The starting design is a nanobody directed at a bacterial SCP orthologue domain-containing protein from the Terrabacteria group.

Starting nanobody: DVQLVESGGGLVQAGGSLRLSCAASGFEDDLFLSYWGRQAPGKGREWVSGILGSGGFKAYAKSVKGRFTISRDNAKNTLYLQMNNLKPEDTALYYCARLSFWEDEKTYWGQGTQVTVSS

Target: MARAKIPDEVGGPATRAAVAGGADRETTATAVRYLLQLLAERAPGNTVEVRVPPFGAVQCIPGPRHTRGTPPNVIETDAATWLSLASGGTTWEEGVASGRIHASGQRASLEGLVPLRY

Computed backbone of the complex, before any changes:
């Protein structure tokens, strides 16, 4: 099975539309997955899994790899919160404090990795 | 169970046109990105054009913008690429691909259809 990433020519405009608000579900899904792709490119690794159901998940951040089953470091949040984190509308600390981000594990943090340049 | 089948390739003179088709079957996803890619002899794969499953958003590589048009027929679950004003550098194996948003970044792709543009 060949893997392909979302091209910048699709992902960039979709992200700008989704961050601006009012985007349809397909545009939102594209933006979410593109931003997760950018996160993994910025901080490659298998230490932390970032989940944004229902649209996507990625592993990132260097460190010990966890194989088979659930990684020990997991971050889960919804699409709106993920878009806000990635665009700089919400800080990591604010998202965690408000309960909109679930972070489990000693290394489950995106501090210093968000916002992303898209 | 899932399948993408390209058709419509062939040999064409420079300046001519071709319409490629990609029939999709066995897919159950409702959120996906479809796209056309190509691979010229001795070169890596190049992204050509993409469209969301709804048909609401389209994008093109700079090298084909204005000459190629991507579209979908929802009733037939078929992706199209209209290629106009073809040039010898468009010669490649053209394949369609589908990125499902419900499966961990899996991309499904067909076997491709050959387009050869003679000068």
């Amino acid at each position: 099975m060949a893997r392909a990433k979302i091209p910048d020519e699709v992902g960039g405009p979709a992200t700008r539309a989704a961050v601006a608000g009012g985007a349809d579900r397909e545009t939102t899904a594209t933006a979410v997955r593109y931003l997760l792709q950018l996160l993994a490119e910025r901080a490659p690794g298998n230490t932390v899994e970032v989940r944004v159901p229902p649209f996507g998940a990625v592993q990132c951040i260097p460190g010990p790899r966890h194989t088979r089953g659930t990684p020990p470091n997991v971050i889960e949040t919804d699409a709106a919160t993920w878009l806000s984190l990635a665009s700089g509308g919400t800080t990591w600390e604010e998202g965690v404090a408000s309960g909109r981000i679930h972070a489990s594990g000693q290394r489950a943090s995106l501090e210093g990795l968000v916002p992303l340049r898209y | 169970d899932v399948q993408l089948v390209e058709s419509g390739g062939g040999l064409v003179q420079a300046g001519g046109s071709l319409r490629l088709s990609c029939a999709a079957s066995g897919f159950e996803d409702d959120l996906f990105l479809s796209y056309w890619g190509r691979q010229a002899p001795g070169k890596g794969r190049e992204w050509v054009s993409g469209i969301l499953g709804s048909g609401g958003f389209k994008a093109y590589a700079k090298s084909v913008k204005g000459r190629f048009t991507i579209s979908r027929d929802n009733a037939k679950n078929t992706l199209y690429l209209q290629m106009n004003n073809l040039k010898p550098e468009d010669t490649a194996l053209y394949y369609c691909a589908r990125l499902s948003f419900w499966e961990d970044e899996k991309t499904y792709w067909g076997q491709g259809t050959q387009v050869t543009v003679s000068s």

Numbering runs sequentially along each chain, without an antibody scheme. All structures and outcomes here are computed predictions, and none has been checked by experiment.

The binder engages through all three loops. In CDR1, Asp30 and Leu31 meet target Arg25, while Leu33 rests on target Val10. CDR2 lies against helices bearing target Glu9, Pro13, Glu26 and Thr30. CDR3 reaches the target's N-terminal loop, Arg33 and Pro54, and framework Trp47 covers target Pro7 and Glu9. Every substitution is made in the binder, on the best design so far, which we call the template.

## Position 54 in CDR2

Does serine 54 to aspartate weaken the interaction? Yes, the predicted interaction weakens, so the template stays. Binder Ser54 hydrogen-bonds to target Glu26 through both backbone and side chain. The variant has no reliable pose, but a negative charge beside that glutamate would plausibly repel it.

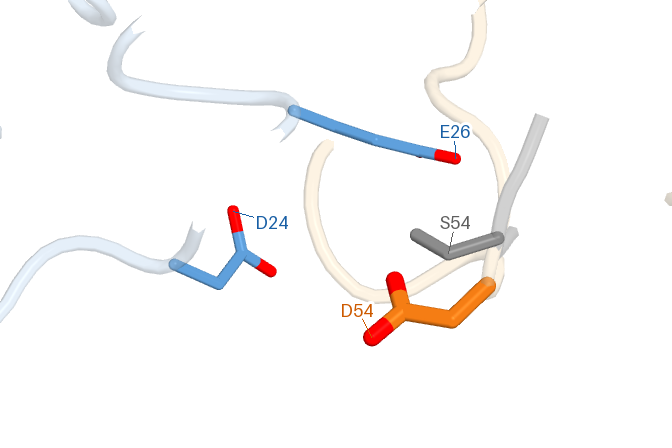
Serine 54 (gray) to aspartate (orange), with target Asp24 and Glu26 in blue. Throughout, dashed lines are the polar contacts of just the one model drawn; the text goes by what most predictions agree on, which may be fewer bonds.

## Position 33 in CDR1

Which way does binding move with leucine 33 to phenylalanine? Downward: predicted binding deteriorates. Binder Leu33 makes a hydrophobic contact with target Val10. A rigid ring may fit there less easily, though the variant cannot be placed with confidence.

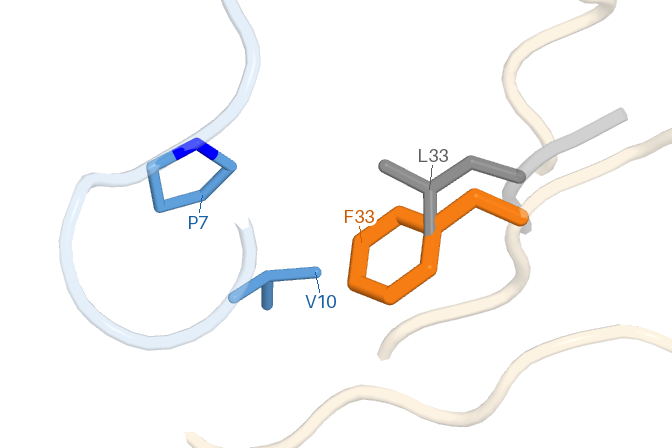
Leucine 33 to phenylalanine, with target Pro7 and Val10.

## Positions 33 and 107

What follows from leucine 33 to histidine together with threonine 107 to tyrosine? Reduced binding is predicted. In the template, Leu33 touches target Val10, while Thr107 lies against target Ala4 and hydrogen-bonds to its backbone. Either new ring could disturb these contacts, but the pose is uncertain and their effects cannot be separated.

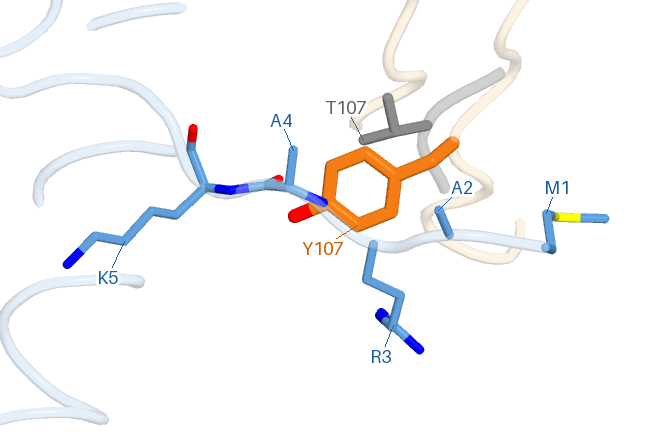
Threonine 107 to tyrosine, laid onto the template's pose, with target Met1 through Lys5.

## Position 52

Would leucine 52 to tyrosine disrupt binding? Yes, modelled binding suffers. Binder Leu52 sits against target Glu26 and Thr30, one helical turn apart. No dependable pose emerges for tyrosine, whose longer ring may crowd that helix.

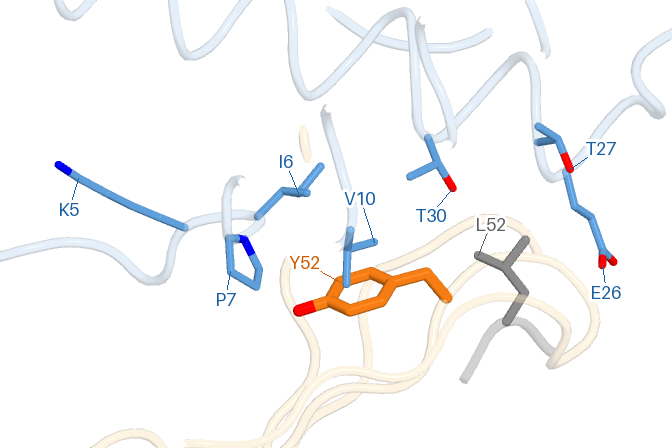
Leucine 52 to tyrosine, with target Val10, Glu26 and Thr30.

## Position 57

Does phenylalanine 57 to tryptophan make the association less stable? Yes, it is expected to be less stable. Binder Phe57 rests on target Pro13. Tryptophan keeps the aromatic character, so its extra bulk is a reasonable suspect, although its placement is unresolved.

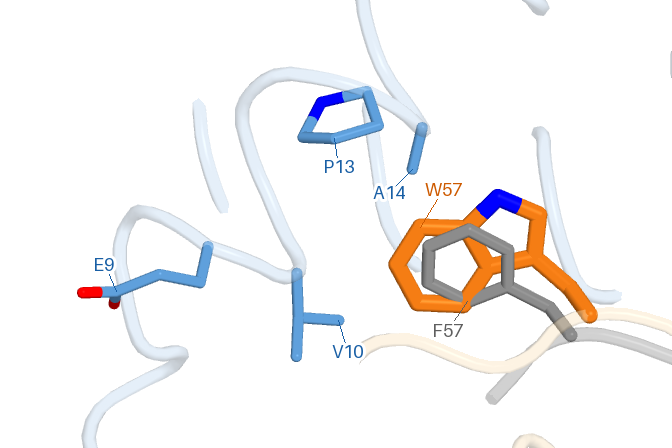
Phenylalanine 57 to tryptophan, with target Val10, Pro13 and Ala14.

## An amide at 54

Does serine 54 to asparagine make the nanobody bind better? No, it is predicted to bind worse, without a settled pose. Asparagine is neutral, so repulsion cannot explain both substitutions here. More likely, serine's small hydroxyl reaches target Glu26 with a geometry neither larger side chain reproduces.

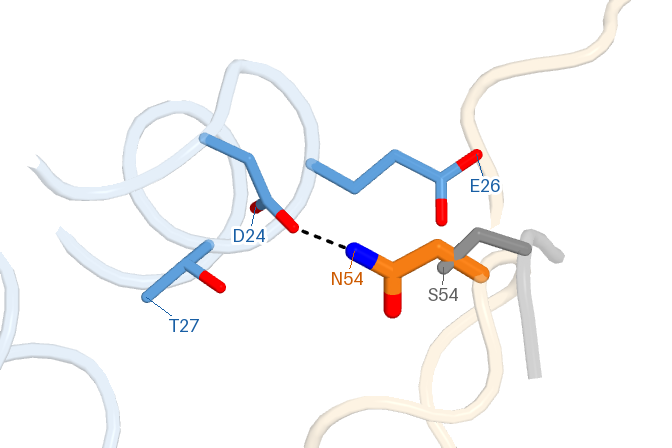
Serine 54 to asparagine, with target Asp24, Glu26 and Thr27.

## Position 105 in CDR3

Does glutamate 105 to aspartate weaken the interaction? No, the computed interaction is essentially unaffected, and the template keeps glutamate. Binder Glu105 only grazes target Arg3, Arg33 and Ala57, whereas aspartate lies against Arg3 and forms a salt bridge. That pairing may merely repay the cost of taking charges out of water.

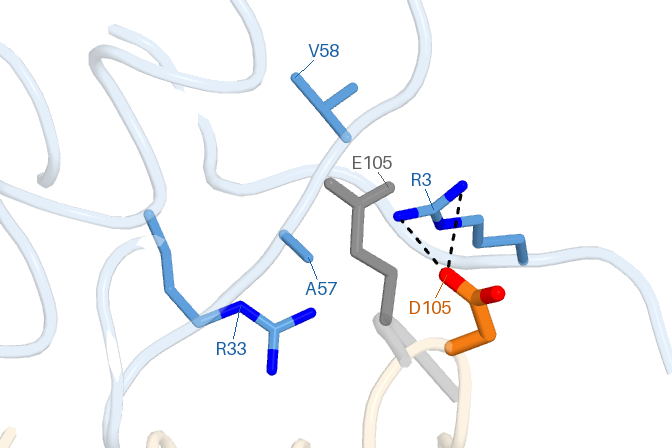
Glutamate 105 to aspartate, with target Arg3, Arg33 and Ala57.

## Position 104

In which direction does aspartate 104 to glutamate shift binding? Neither: predicted binding is about the same, and the template stays. Binder Asp104 hydrogen-bonds to target Arg3 through its backbone, which may make side-chain length unimportant. The variant's own contacts are uncertain.

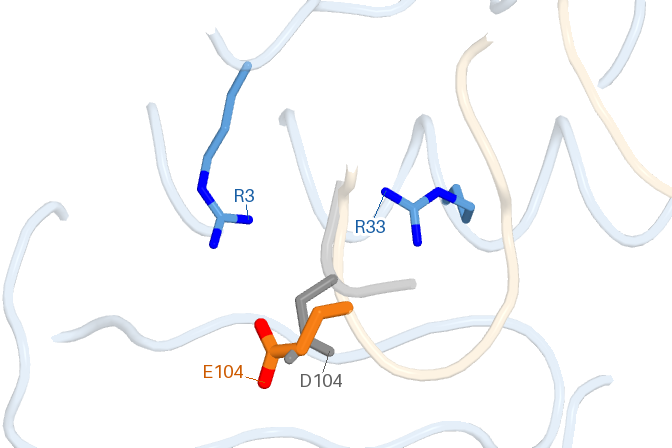
Aspartate 104 to glutamate, with target Arg3 and Arg33.

## Position 102

What is the consequence of tryptophan 102 to aspartate? Enhanced binding is predicted, and this variant becomes the template. Binder Trp102 leans on target Arg25 and Pro54, yet aspartate makes no consistent contact, so contacts alone do not explain the gain. Perhaps shedding the large ring lets CDR3 settle more comfortably.

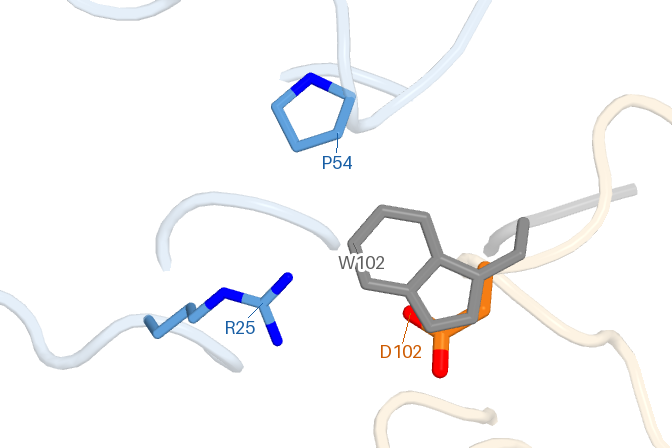
Tryptophan 102 to aspartate, with target Arg25 and Pro54.

## Positions 54 and 105

Would serine 54 to asparagine plus glutamate 105 to tyrosine disrupt binding? Yes, computed binding declines, and the pose is unclear. In this template, Ser54 hydrogen-bonds to target Glu26, and Glu105 forms a salt bridge with target Arg3 that tyrosine cannot make. Asparagine alone is unfavorable in the starting design, so tyrosine's share is unknown.

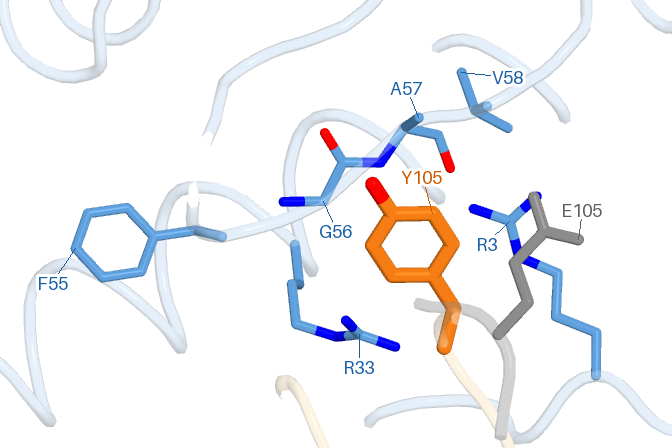
Glutamate 105 to tyrosine, laid onto the template's pose, with target Arg3, Arg33 and Ala57.

## Position 101

Does phenylalanine 101 to glutamate destabilize the association? Yes, the predicted association is far less stable. Binder Phe101 covers target Ile6, Ala29, Thr30 and Arg33, and its backbone hydrogen-bonds to that arginine. Glutamate might seem a natural partner for arginine, but it yields no reliable pose. This patch probably needs nonpolar cover more than a countercharge.

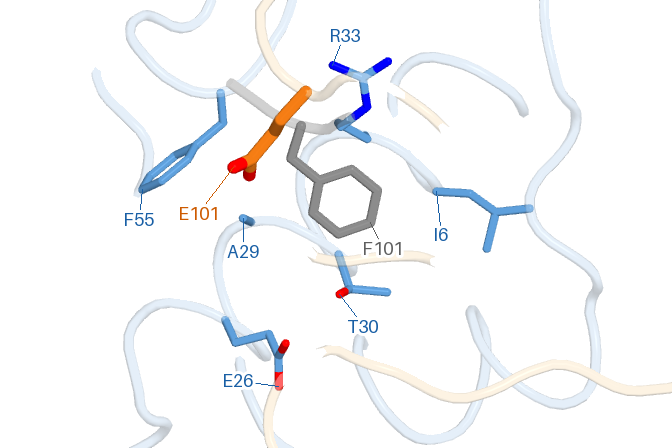
Phenylalanine 101 to glutamate, laid onto the template's pose, with target Ile6, Ala29, Thr30 and Arg33.

## Positions 101 and 104

Does phenylalanine 101 to histidine with aspartate 104 to tyrosine improve binding? No, modelled binding is far worse, with no trustworthy placement. Binder Asp104 has no lasting target contact in this template, while Phe101 covers the patch around target Thr30. The more polar histidine is therefore the likelier cause, though neither substitution is tested alone.

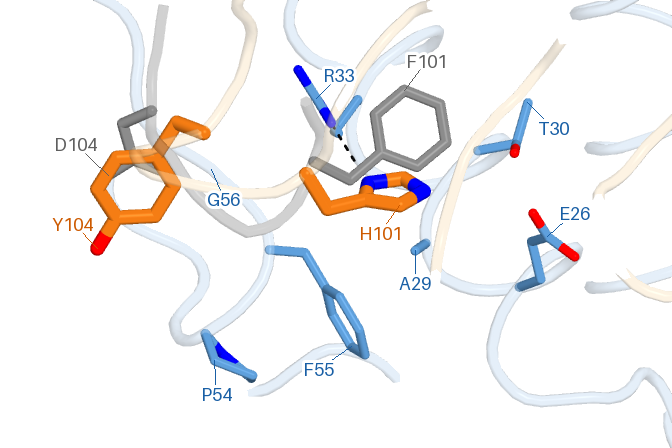
Phenylalanine 101 to histidine and aspartate 104 to tyrosine, with target Ala29, Thr30, Arg33 and Pro54.

## Position 53

Does glycine 53 to alanine weaken the interaction? No, the predicted interaction tightens, and alanine joins the template. Both residues hydrogen-bond through their backbone to target Glu26, so the methyl group may act by restraining CDR2. Binder Leu52 and Phe57 gain contact with target Val10, while binder Leu31 leaves target Phe55. The backbone bond to target Arg33 passes from binder Phe101 to Ser100.

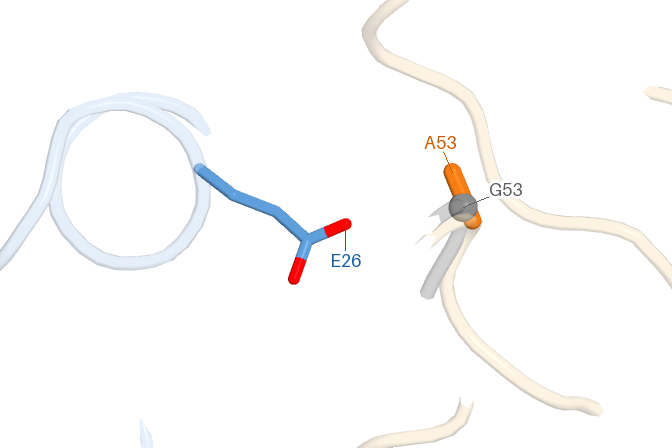
Glycine 53 to alanine, with target Glu26.

## Positions 57 and 101

Which way does binding go with phenylalanine 57 to isoleucine and phenylalanine 101 to leucine? Upward: computed binding improves, and both are carried forward. Binder Ile57 keeps the ring's contacts with target Val10, Pro13 and Ala14. Binder Leu101 stays on target Thr30 and Arg33, trading Ile6 for Ala29.

Elsewhere, binder Leu33 replaces Leu52 on target Val10, binder Trp47 regains target Glu9, and binder Glu103 forms a backbone-to-backbone hydrogen bond with target Pro54. Smaller hydrophobic side chains may let the surfaces fit more closely, but the credit belongs to the pair.

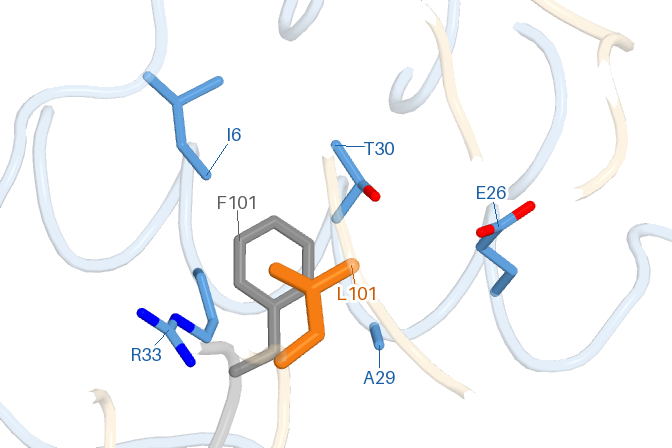
Phenylalanine 101 to leucine, with target Ile6, Ala29, Thr30 and Arg33.

## Position 99

What does leucine 99 to isoleucine do to binding? It enhances predicted binding, and the template takes it up. The side chain moves its contact from target Ile6 to Ala4. With size and hydrophobicity nearly unchanged, branching closer to the backbone presumably suits the target's N-terminal loop better.

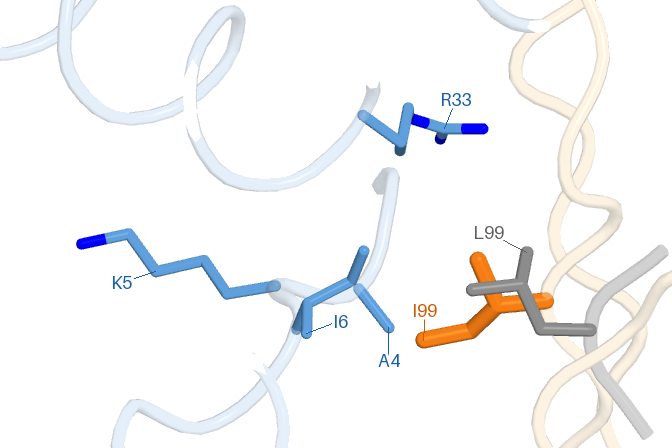
Leucine 99 to isoleucine, with target Ala4, Lys5 and Ile6.

## An amide at 105

Would glutamate 105 to glutamine disrupt binding? No, it enhances modelled binding and is kept. Binder Glu105 by now lies against target Arg3, Arg33 and Ala57, with a salt bridge to Arg3. Glutamine gives up that bridge but keeps those neighbors, adds target Gly56 and hydrogen-bonds to the backbone of target Ala57. Its amide can donate a hydrogen bond, unlike a carboxylate, which may explain the gain.

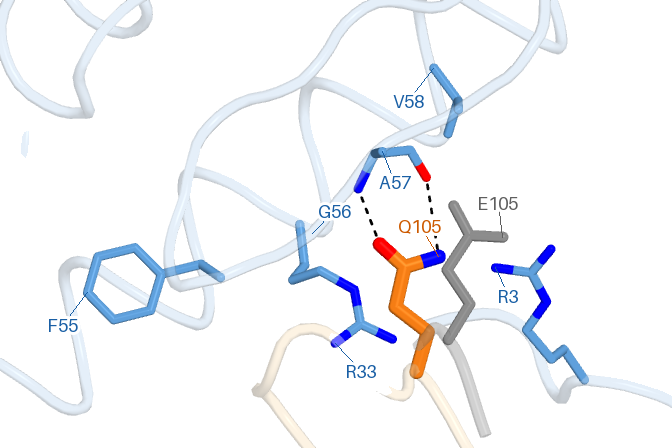
Glutamate 105 to glutamine, with target Arg3, Arg33, Gly56 and Ala57.

## A hydrocarbon at 105

Does glutamine 105 to leucine make the association less stable? Yes, it is predicted to be much less stable. Leucine touches target Ile6 and Arg33 but cannot make the hydrogen bond to target Ala57. Binder Leu33, Tyr35 and Ser100 also lose their respective contacts with target Ile6, Ala4 and Arg33. Binder Asp104 gains a backbone bond to target Arg3 and a salt bridge with target Arg33, apparently too little to compensate.

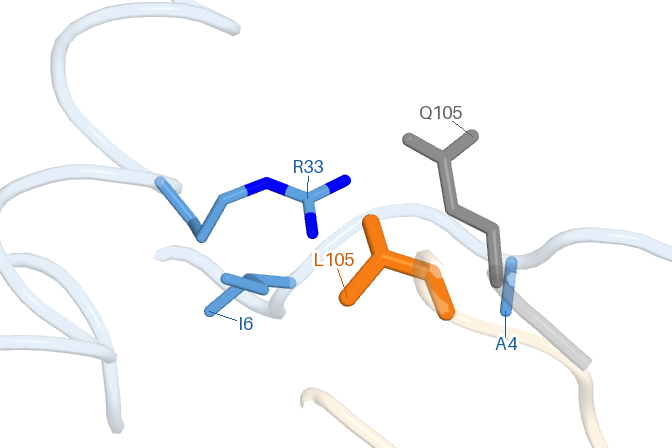
Glutamine 105 to leucine, the template laid onto the new pose, with target Ala4, Ile6 and Arg33.

## Position 100

Does serine 100 to glycine give better binding? No, expected binding is worse, and serine stays. The backbone hydrogen bond to target Arg33 survives, so the contacts offer no explanation. Glycine may loosen CDR3, making the bound shape costlier to adopt.

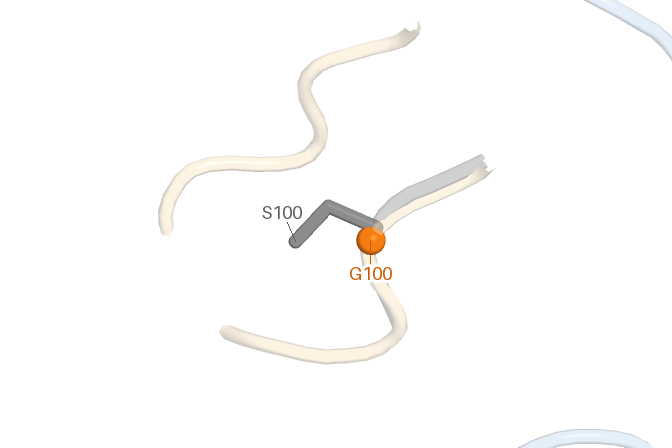
Serine 100 to glycine, with no target residue near enough to be drawn.

## Positions 35 and 105

Does tyrosine 35 to asparagine with glutamine 105 to arginine weaken the interaction? Yes, the predicted interaction weakens greatly. Binder Tyr35 rests on target Ala4, whereas asparagine only brushes target Pro7. Binder Arg105 holds none of glutamine's contacts, perhaps repelled by target Arg3 and Arg33. Binder Leu33 also leaves target Ile6, and binder Leu101 leaves target Ala29 and Thr30. Either substitution could contribute.

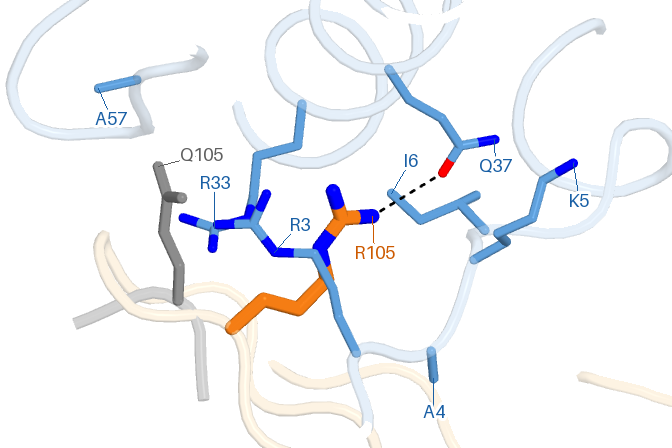
Glutamine 105 to arginine, with target Arg3, Arg33 and Ala57.

## The resulting design

The best design overall: DVQLVESGGGLVQAGGSLRLSCAASGFEDDLFLSYWGRQAPGKGREWVSGILASGGIKAYAKSVKGRFTISRDNAKNTLYLQMNNLKPEDTALYYCARISLDEDQKTYWGQGTQVTVSS

It carries glycine 53 to alanine, phenylalanine 57 to isoleucine, leucine 99 to isoleucine, phenylalanine 101 to leucine, tryptophan 102 to aspartate and glutamate 105 to glutamine. It is predicted to bind far better than the starting design, with a confidently modelled interface.

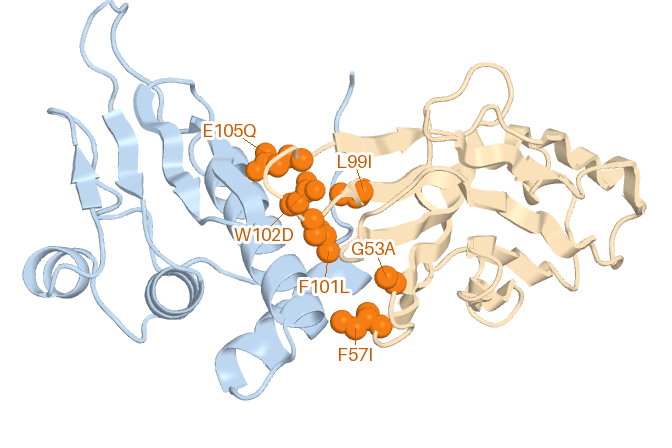
The whole final complex, with the target pale blue, the binder pale orange and the substituted side chains as orange spheres.

## What does this target want?

Against the target's helices, the predictions favor medium-sized aliphatic side chains. Binder Leu33 and Ile57 cover the region around target Val10, binder Leu52 meets target Glu26 and Thr30, and binder Leu101 covers target Ala29, Thr30 and Arg33. Binder Ile99 joins Tyr35, Thr107 and Trp109 around target Ala4. Binder Leu31 and Trp47 add further packing, though neither is varied.

For polar contacts, the predictions favor well-placed hydrogen bonds. Binder Ala53 and the small Ser54 hold target Glu26, the backbones of binder Ser100 and Asp102 hold target Arg33, and binder Glu103 pairs with the backbone of target Pro54. At binder position 105, a neutral amide reaching the backbone of target Ala57 does best.

The predictions argue against larger rings at binder positions 33, 52 and 57, tryptophan at 102, larger side chains at 54, charge at 101, leucine and possibly arginine at 105, and glycine at 53 or 100. A new salt bridge alone is no assurance of better predicted binding; shape and hydrogen-bond geometry appear to matter more on this surface.